# Worked Example: A Minibinder for a DUF1659 Domain-Containing Protein

The target is a DUF1659 domain-containing protein from Eubacteriaceae.

Target sequence: MAVEANIISTKMQLKLNTGLDEKGKEIIKTKTYSNVKPDAKDQVIYDIASSLAVLQQHDLEEIHRVNDTILISME

Starting binder sequence: DSEEEEEIKERRARRFVKSVKKLVEAWIERFEEAKRKGDSRKARMLAEKLRAIKAALEVILEALPELFGANGVKSVKEELEELMERLEELISQ

The two are predicted to dock like this:
């Protein structure tokens, strides 16, 4: 019995530093772009996220790829 | 079912491009306001930002098929290309 993992959806998230709260701690906001092709290369996602950050008024802290994966039995 | 999947992908691509255009147009407005006020230093700084934005849009344009699939993105590519032409006109003045 073999189990295979198939990525069924992908989204990318930008973690943006939008400033400081009243205690001086960084406020991180997440911008999510859904429905990215599951087979998109990580480098392409990184490049597009970096380019999207140029359009933002806030500093980009992190880039996340989020995959939803289904596990199926093959046989 | 396949026709519904393509319609959803096209809708997502259109929402994505709409959000990108909104962000870019806000930067263009800031640039045009600086020029109207005669704030030459701010206008030069924003022109540099617009050049960076145009370069970023080229990357975004190339990535559209990877993000949403090649089919159904043609019209949204044209919208981005038009926006990039507008930026070039603004930067070249």
């Amino acid at each position: 019995m073999a189990v295979e993992a198939n990525i069924i959806s992908t989204k990318m998230q930008l973690k943006l530093n939008t400033g400081l709260d009243e205690k001086g701690k960084e406020i991180i906001k997440t911008k999510t772009y859904s429905n990215v092709k599951p087979d998109a290369k990580d480098q392409v996602i990184y490049d597009i996220a970096s380019s999207l950050a140029v359009l933002q008024q806030h500093d980009l802290e992190e880039i996340h790829r989020v995959n939803d994966t289904i596990l199926i039995s093959m046989e | 079912d396949s026709e519904e999947e393509e319609e959803i992908k096209e809708r997502r691509a259109r929402r994505f491009v709409k959000s990108v255009k909104k962000l870019v147009e806000a930067w263009i407005e800031r640039f045009e306001e600086a020029k109207r006020k005669g704030d030459s230093r701010k206008a030069r700084m924003l022109a540099e930002k617009l050049r960076a934005i145009k370069a970023a849009l080229e990357v975004i344009l190339e990535a559209l098929p990877e993000l949403f699939g090649a089919n159904g993105v043609k019209s949204v590519k044209e919208e981005l290309e038009e926006l990039m032409e507008r930026l070039e006109e603004l930067i070249s003045q």

Structures and outcomes alike are computed here: a model's prediction, not a laboratory assay, decides whether each mutant counts as better, worse or level.

## Helix 1 and the Middle of Helix 2

The first mutant is V17A, a replacement in helix 1 of the binder, made on the starting design, which serves as the first incumbent. One would expect the V17A variant, compared with the incumbent, to bind the target just as tightly. Neither V17 nor A17 makes a steady contact with the target, so trimming this apolar side chain probably costs little at the interface. Elsewhere, the binder's I60 loses its contact with the target's I48, without a visible penalty. The starting design remains the incumbent.

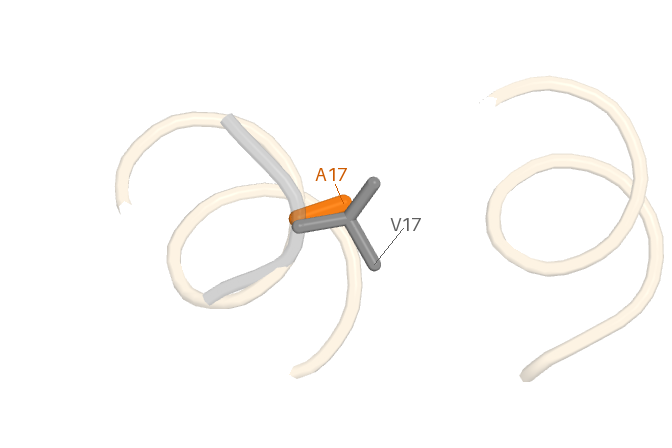
V17A in close-up, with the old side chain in gray and the new one in orange; no target residue is close enough to be drawn. Here and below, any dashes link polar atoms that lie close in one sampled model; the description keeps to bonds found in a majority of the models.

The next mutant is I53L, in helix 2 of the binder. Predicted affinity after I53L stands below that of the incumbent. I53 rests against the target's L55; L53 keeps that contact and adds the target's V54. The losses lie in helix 1, where the binder's V24 leaves L55 and its R30 gives up both its hydrogen bond and its packing with the target's Q57. Isoleucine and leucine are equally greasy and equal in size, so the difference presumably lies in the shape of the side chain. The incumbent stays.

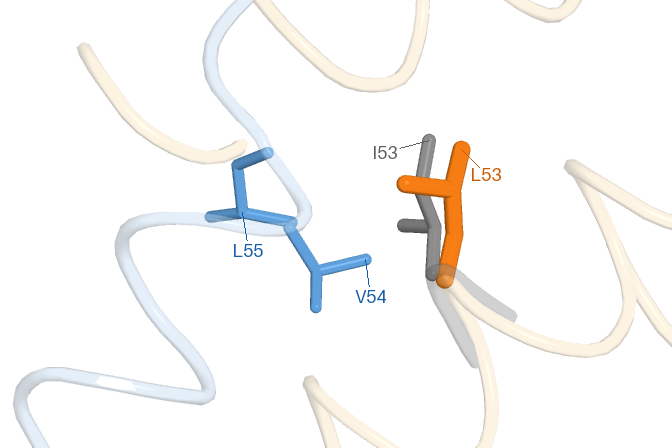
I53L in close-up, with the target's V54 and L55.

R12Q returns to helix 1, near its start. The replacement leaves the binder an equally good binder, by prediction. R12 lies against the target's N35, a loop residue, and Q12 does the same. Arginine is charged and glutamine is not, which suggests that the positive charge earns little beside this neutral partner. The starting design is still the one to beat.

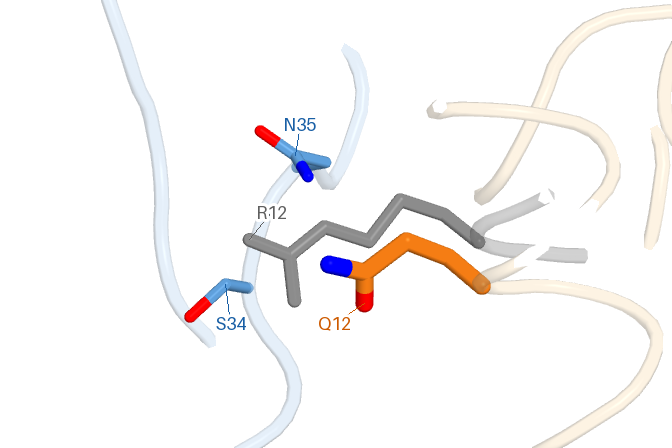
R12Q in close-up, with the target's S34 and N35.

A56M puts a long, flexible side chain where helix 2 of the binder has a very small one. Variant A56M, judged against the target: a predicted loss in affinity. A56 sits against the target's S51 and V54; M56 keeps S51 but exchanges V54 for L55. Around it, the binder's R30 loses its packing on Q57, V59 its contact with D47, and I60 its contact with I48, while F68 gains N35. The likely reason is size: methionine may crowd a place that alanine fits. The incumbent is unchanged.

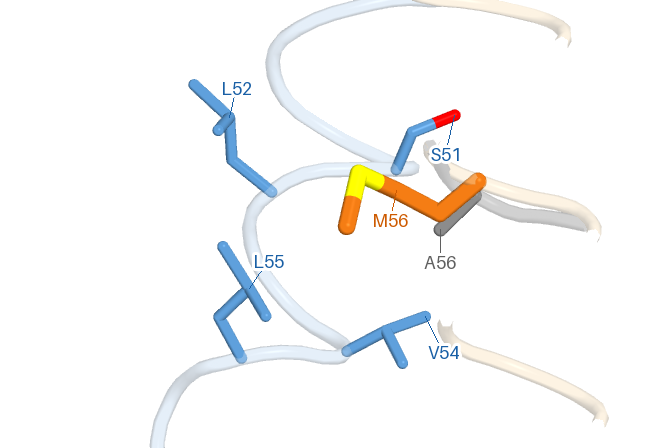
A56M in close-up, with the target's S51, L52, V54 and L55.

## The Loop beyond Helix 2 and the Start of Helix 1

G69D adds a negative charge in the loop that follows helix 2 of the binder. Predicted binding to the target under G69D is preserved. G69 only grazes the target's K37, and D69 makes no steady contact at all. An acid near a lysine might be hoped to form a salt bridge, but none appears in the model. The mutant also loses the contact between the binder's I60 and I48, and the backbone hydrogen bond between the binder's L67 and K37. The contacts do not explain why these losses go unpunished. The starting design is kept.

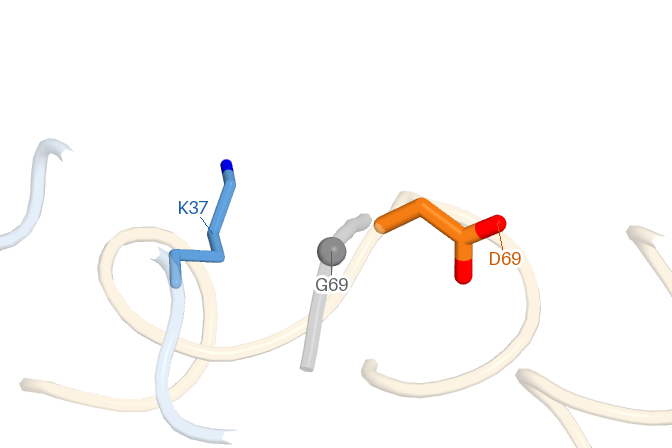
G69D in close-up, with the target's K37.

R12N revisits the position near the start of helix 1, now with a shorter amide. Following R12N, this binder is predicted to bind the target more tightly. The listed contact is the same before and after: R12 and N12 both lie against the target's N35. The contacts alone therefore do not account for the gain. One inference that fits both replacements is that a short, polar, uncharged side chain suits N35 best, since the longer Q12 only holds level. R12N becomes the new incumbent.

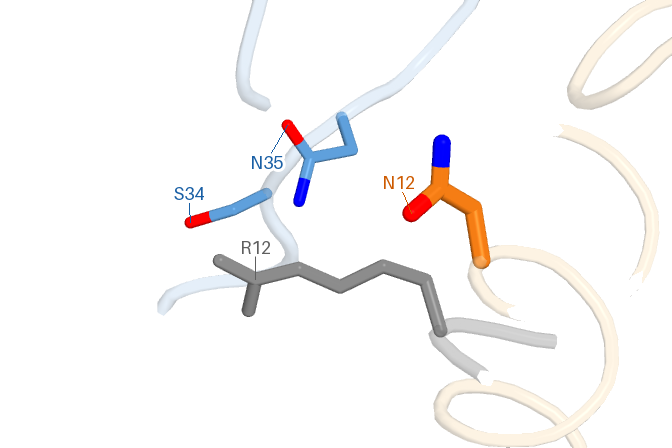
R12N in close-up, with the target's S34 and N35.

N12L tests the same position with an apolar side chain of middling size. One would expect the N12L variant, compared with the incumbent, to bind the target more weakly. L12 still touches the target's N35, but leucine cannot form hydrogen bonds through its side chain, and a greasy group is probably a poor match for a polar asparagine. At a distance, the binder's I60 loses I48, and its E66 loses a side-chain hydrogen bond to the backbone of the target's K41. N12 is retained in the incumbent.

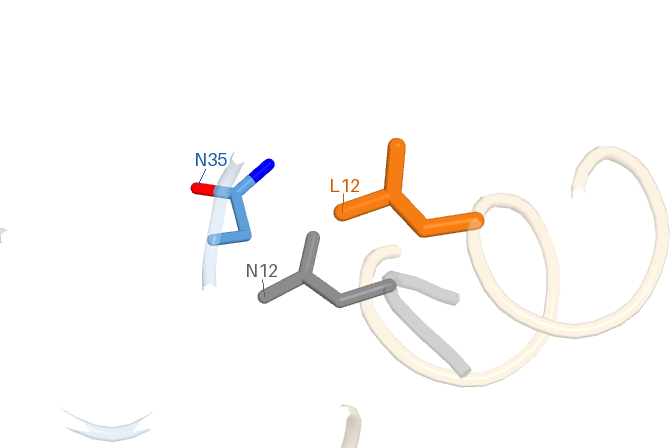
N12L in close-up, with the target's N35.

## The Far End of Helix 2

E66Q removes a negative charge near the end of helix 2 of the binder. Predicted affinity after E66Q stands level with that of the incumbent. E66 touches the target's A40 and V44 and its side chain hydrogen-bonds to the backbone of K41; Q66 keeps only V44. On paper that is a clear loss of contacts, yet the prediction does not move, so the charge and the K41 bond seem to contribute little here. The incumbent, with E66, is carried on.

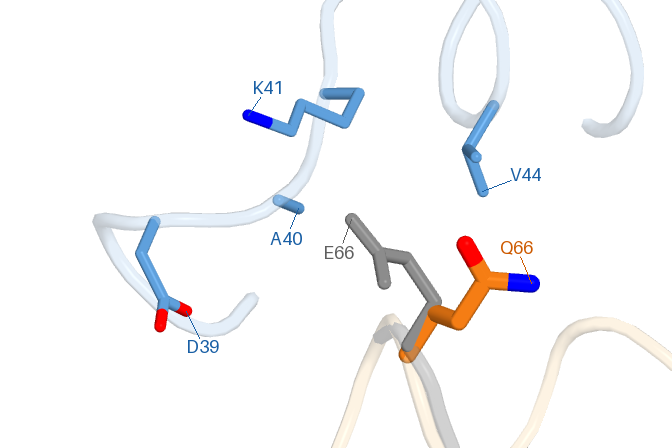
E66Q in close-up, with the target's D39, A40, K41 and V44.

A63L enlarges an apolar residue one turn earlier in helix 2. The replacement leaves the binder a stronger binder, according to the prediction. A63 reaches only the target's I48, whereas L63 covers I48 and also touches D47. The binder's E66 loses A40 and its hydrogen bond to the backbone of K41, losses that E66Q has already shown to be tolerable. The probable reason for the gain is that a larger apolar side chain buries more surface against I48. A63L joins R12N in the new incumbent.

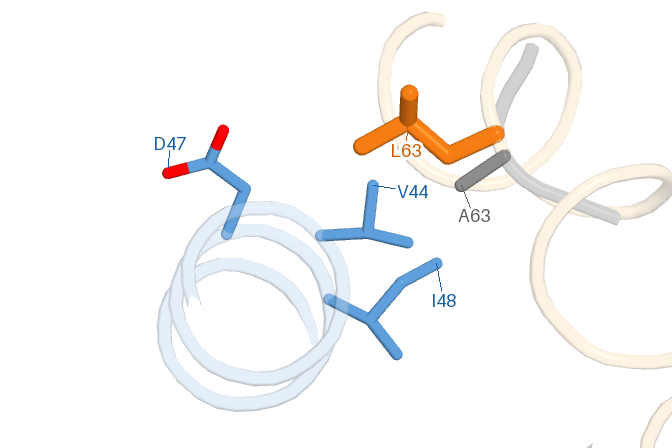
A63L in close-up, with the target's V44, D47 and I48.

L50F/K54I combines two replacements in helix 2 of the binder: an aromatic ring for leucine, and an apolar side chain for a charged one. Variant L50F/K54I, judged against the target: no change in predicted affinity. Neither position has a steady target contact before or after. Small shifts occur elsewhere: the binder's K49 gains V54, V59 gains D47 and F68 gains N35, while V20 loses L55. These may simply offset one another. Because the two came together, nothing can be said of either alone. The incumbent stands.

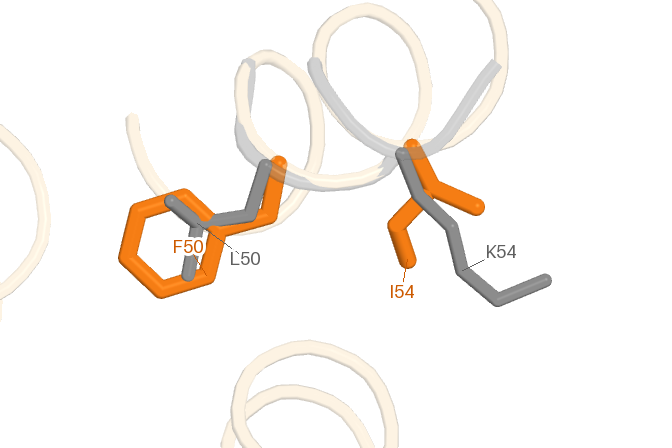
L50F/K54I in close-up; no target residue is close enough to be drawn.

## Across Both Helices

F16Y/R30S changes two contact residues in helix 1 of the binder, adding a hydroxyl group at one and cutting a long charged side chain short at the other. Predicted binding to the target under F16Y/R30S is impaired. Y16 keeps the contacts of F16, with the target's Y33 and L52. R30 is hydrogen-bonded to Q57 and lies against it; S30 reaches nothing. The binder's I60 also loses I48, while F68 gains N35. The lost grip on Q57 is a plausible cause, serine being too short to replace arginine, but the pair was not separated, so F16Y may share the blame. The incumbent is unchanged.

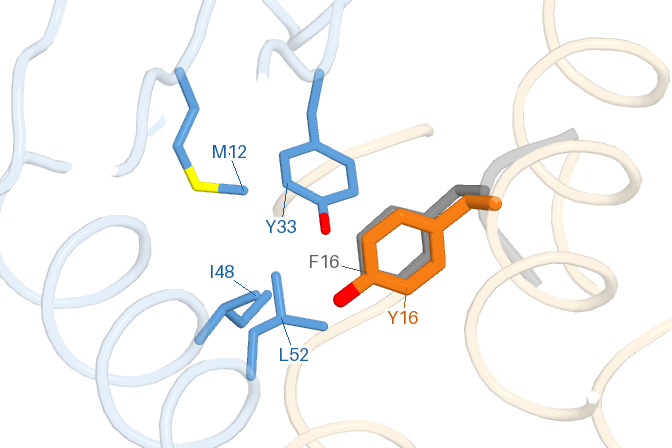
The F16Y half of F16Y/R30S in close-up, with the target's M12, Y33, I48 and L52.

L63H places a polar ring at the position in helix 2 where the incumbent has leucine. Following L63H, this binder is predicted to bind the target as tightly as the incumbent. L63 touches the target's D47 and I48; H63 touches V44 and I48. The binder's V59 picks up D47, and its E66 regains A40 and the hydrogen bond to the backbone of K41. Histidine is also much larger than alanine, so coverage of I48 may matter more here than a purely greasy character. L63 remains in the incumbent.

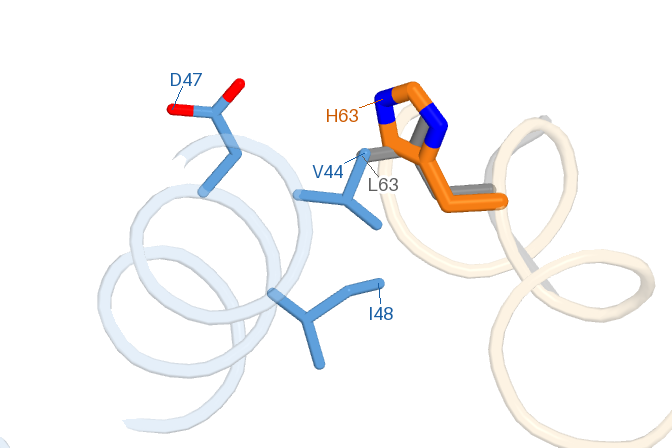
L63H in close-up, with the target's V44, D47 and I48.

F68R exchanges an aromatic ring for a long, positively charged side chain at the end of helix 2. One would expect the F68R variant, compared with the incumbent, to bind the target more weakly. F68 has only glancing contact with the target's S34, N35 and K37. R68 gains far more: backbone hydrogen bonds to N35, and packing against V36, K37 and P38. Its neighbors shift too. The binder's P65 and E66 form backbone hydrogen bonds with K37, L67 loses its own, E66 comes close to the like-charged D39, and I60 loses I48. Setting a positive arginine beside the positive K37 may be part of the cost. F68 is kept.

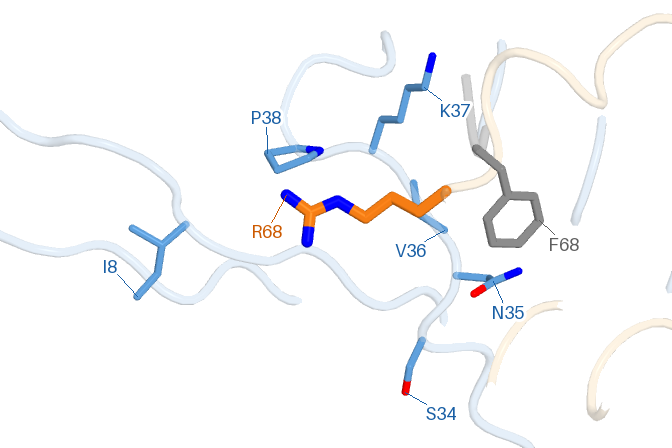
F68R in close-up, with the target's I8, S34, N35, V36, K37 and P38.

E66Q comes up again, this time with L63 beside it in helix 2. Predicted affinity after E66Q stands level with that of the incumbent. Here E66 touches only the target's V44, and Q66 does likewise. Loss of the negative charge again appears neutral, in agreement with the earlier mutant. The incumbent keeps E66.

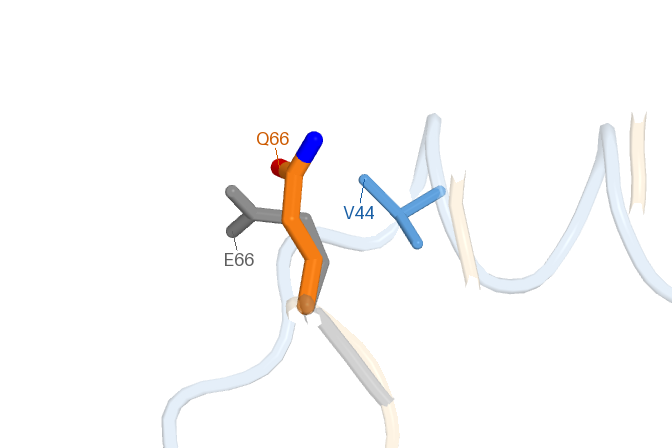
E66Q in close-up on the incumbent carrying L63, with the target's V44.

L23D/E66Q pairs that replacement with a new one in the middle of helix 1, where an acid takes the place of leucine. The two leave the binder a stronger binder, again by prediction. L23 rests against the target's L55. D23 keeps that contact and adds a salt bridge with K31 and a hydrogen bond to Q56. Q66 still touches V44, as E66 does. Since E66Q alone is level on this same incumbent, the gain most likely depends on L23D, and the opposite charges of D23 and K31 offer a natural reason. Both replacements enter the new incumbent.

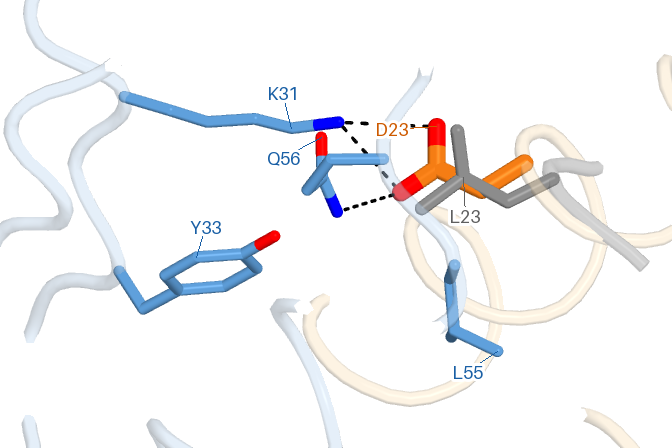
The L23D half of L23D/E66Q in close-up, with the target's K31, Y33, L55 and Q56.

I53F/A56D alters two neighboring contact positions in helix 2 of the binder, one to a bulky ring and one to an acid. Variant I53F/A56D, judged against the target: a large loss in predicted affinity. F53 keeps the target's L55 and adds V54; D56 keeps both S51 and V54. The damage shows elsewhere: the binder's V20 loses L55, K49 loses its hydrogen bond to the backbone of V54, and I60 loses I48. N12 gains a hydrogen bond to N35, and F68 gains contact with it. A charge held against apolar V54 is one likely burden, but the shares of the two replacements cannot be told apart. The incumbent stands.

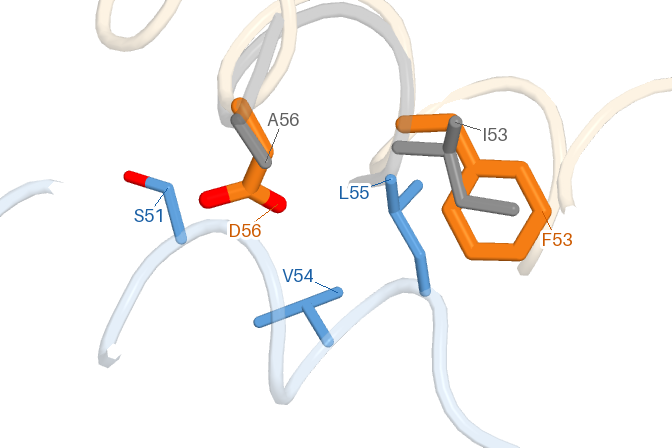
I53F/A56D in close-up, with the target's S51, V54 and L55.

E6R reverses a charge near the beginning of helix 1 of the binder. Predicted binding to the target under E6R is preserved. Neither E6 nor R6 makes a steady target contact, which probably explains why even a full reversal of charge matters so little. The binder's F68 gains N35 and its I60 loses I48. E6 is kept.

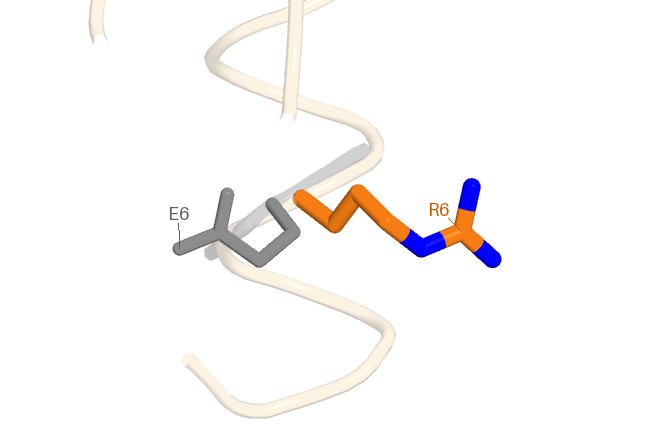
E6R in close-up; no target residue is close enough to be drawn.

## The Complete Interface

The overall best is the L23D/E66Q mutant, which also carries R12N and A63L. Its predicted affinity is far above that of the starting design.

Final binder sequence: DSEEEEEIKERNARRFVKSVKKDVEAWIERFEEAKRKGDSRKARMLAEKLRAIKAALEVILELLPQLFGANGVKSVKEELEELMERLEELISQ

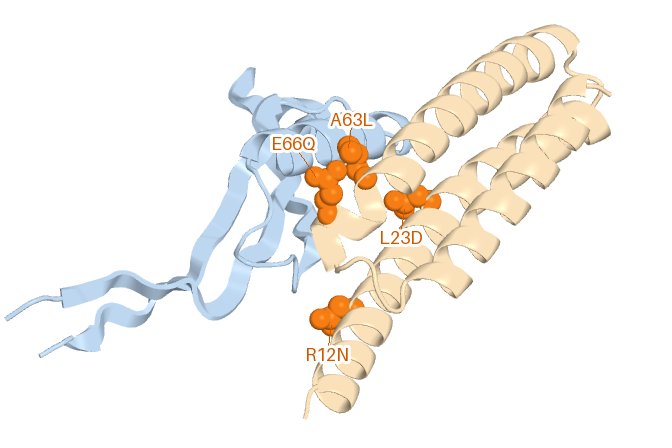
The whole final complex, with the target in pale blue, the binder in pale orange, and the side chains that differ from the start as orange spheres.

## What This Target Wants from a Binder

The predictions favor a two-helix binder with an apolar core and well-placed polar contacts around it. In helix 1, V20 and V24 cover the target's L55, and F16 meets Y33 and L52. In helix 2, I53 lies on L55, I60 on I48, S51 and L52, and L63 on I48. Position 53 favors isoleucine over leucine; phenylalanine there was tried only alongside A56D. Position 56 favors a small side chain: methionine is predicted to weaken binding, and aspartate belongs to the pair with the large loss.

Polar partners call for specific answers. Beside N35, position 12 favors short, uncharged asparagine over arginine or glutamine, and leucine is unfavorable. Near K31 and Q56, an acid at position 23 is favored. R30 is worth keeping for Q57, though its removal was tested only together with F16Y. At position 63, leucine improves on alanine, and histidine does as well as leucine.

Some positions are forgiving. Glutamate and glutamine are equivalent at 66, and V17A, E6R and the L50F/K54I pair change little, all at sites without steady target contact. What to avoid is arginine at 68, near K37, even though it adds contacts. More contacts do not guarantee a better prediction, and a lost one, such as I60 with I48, appears in level mutants as well as weaker ones.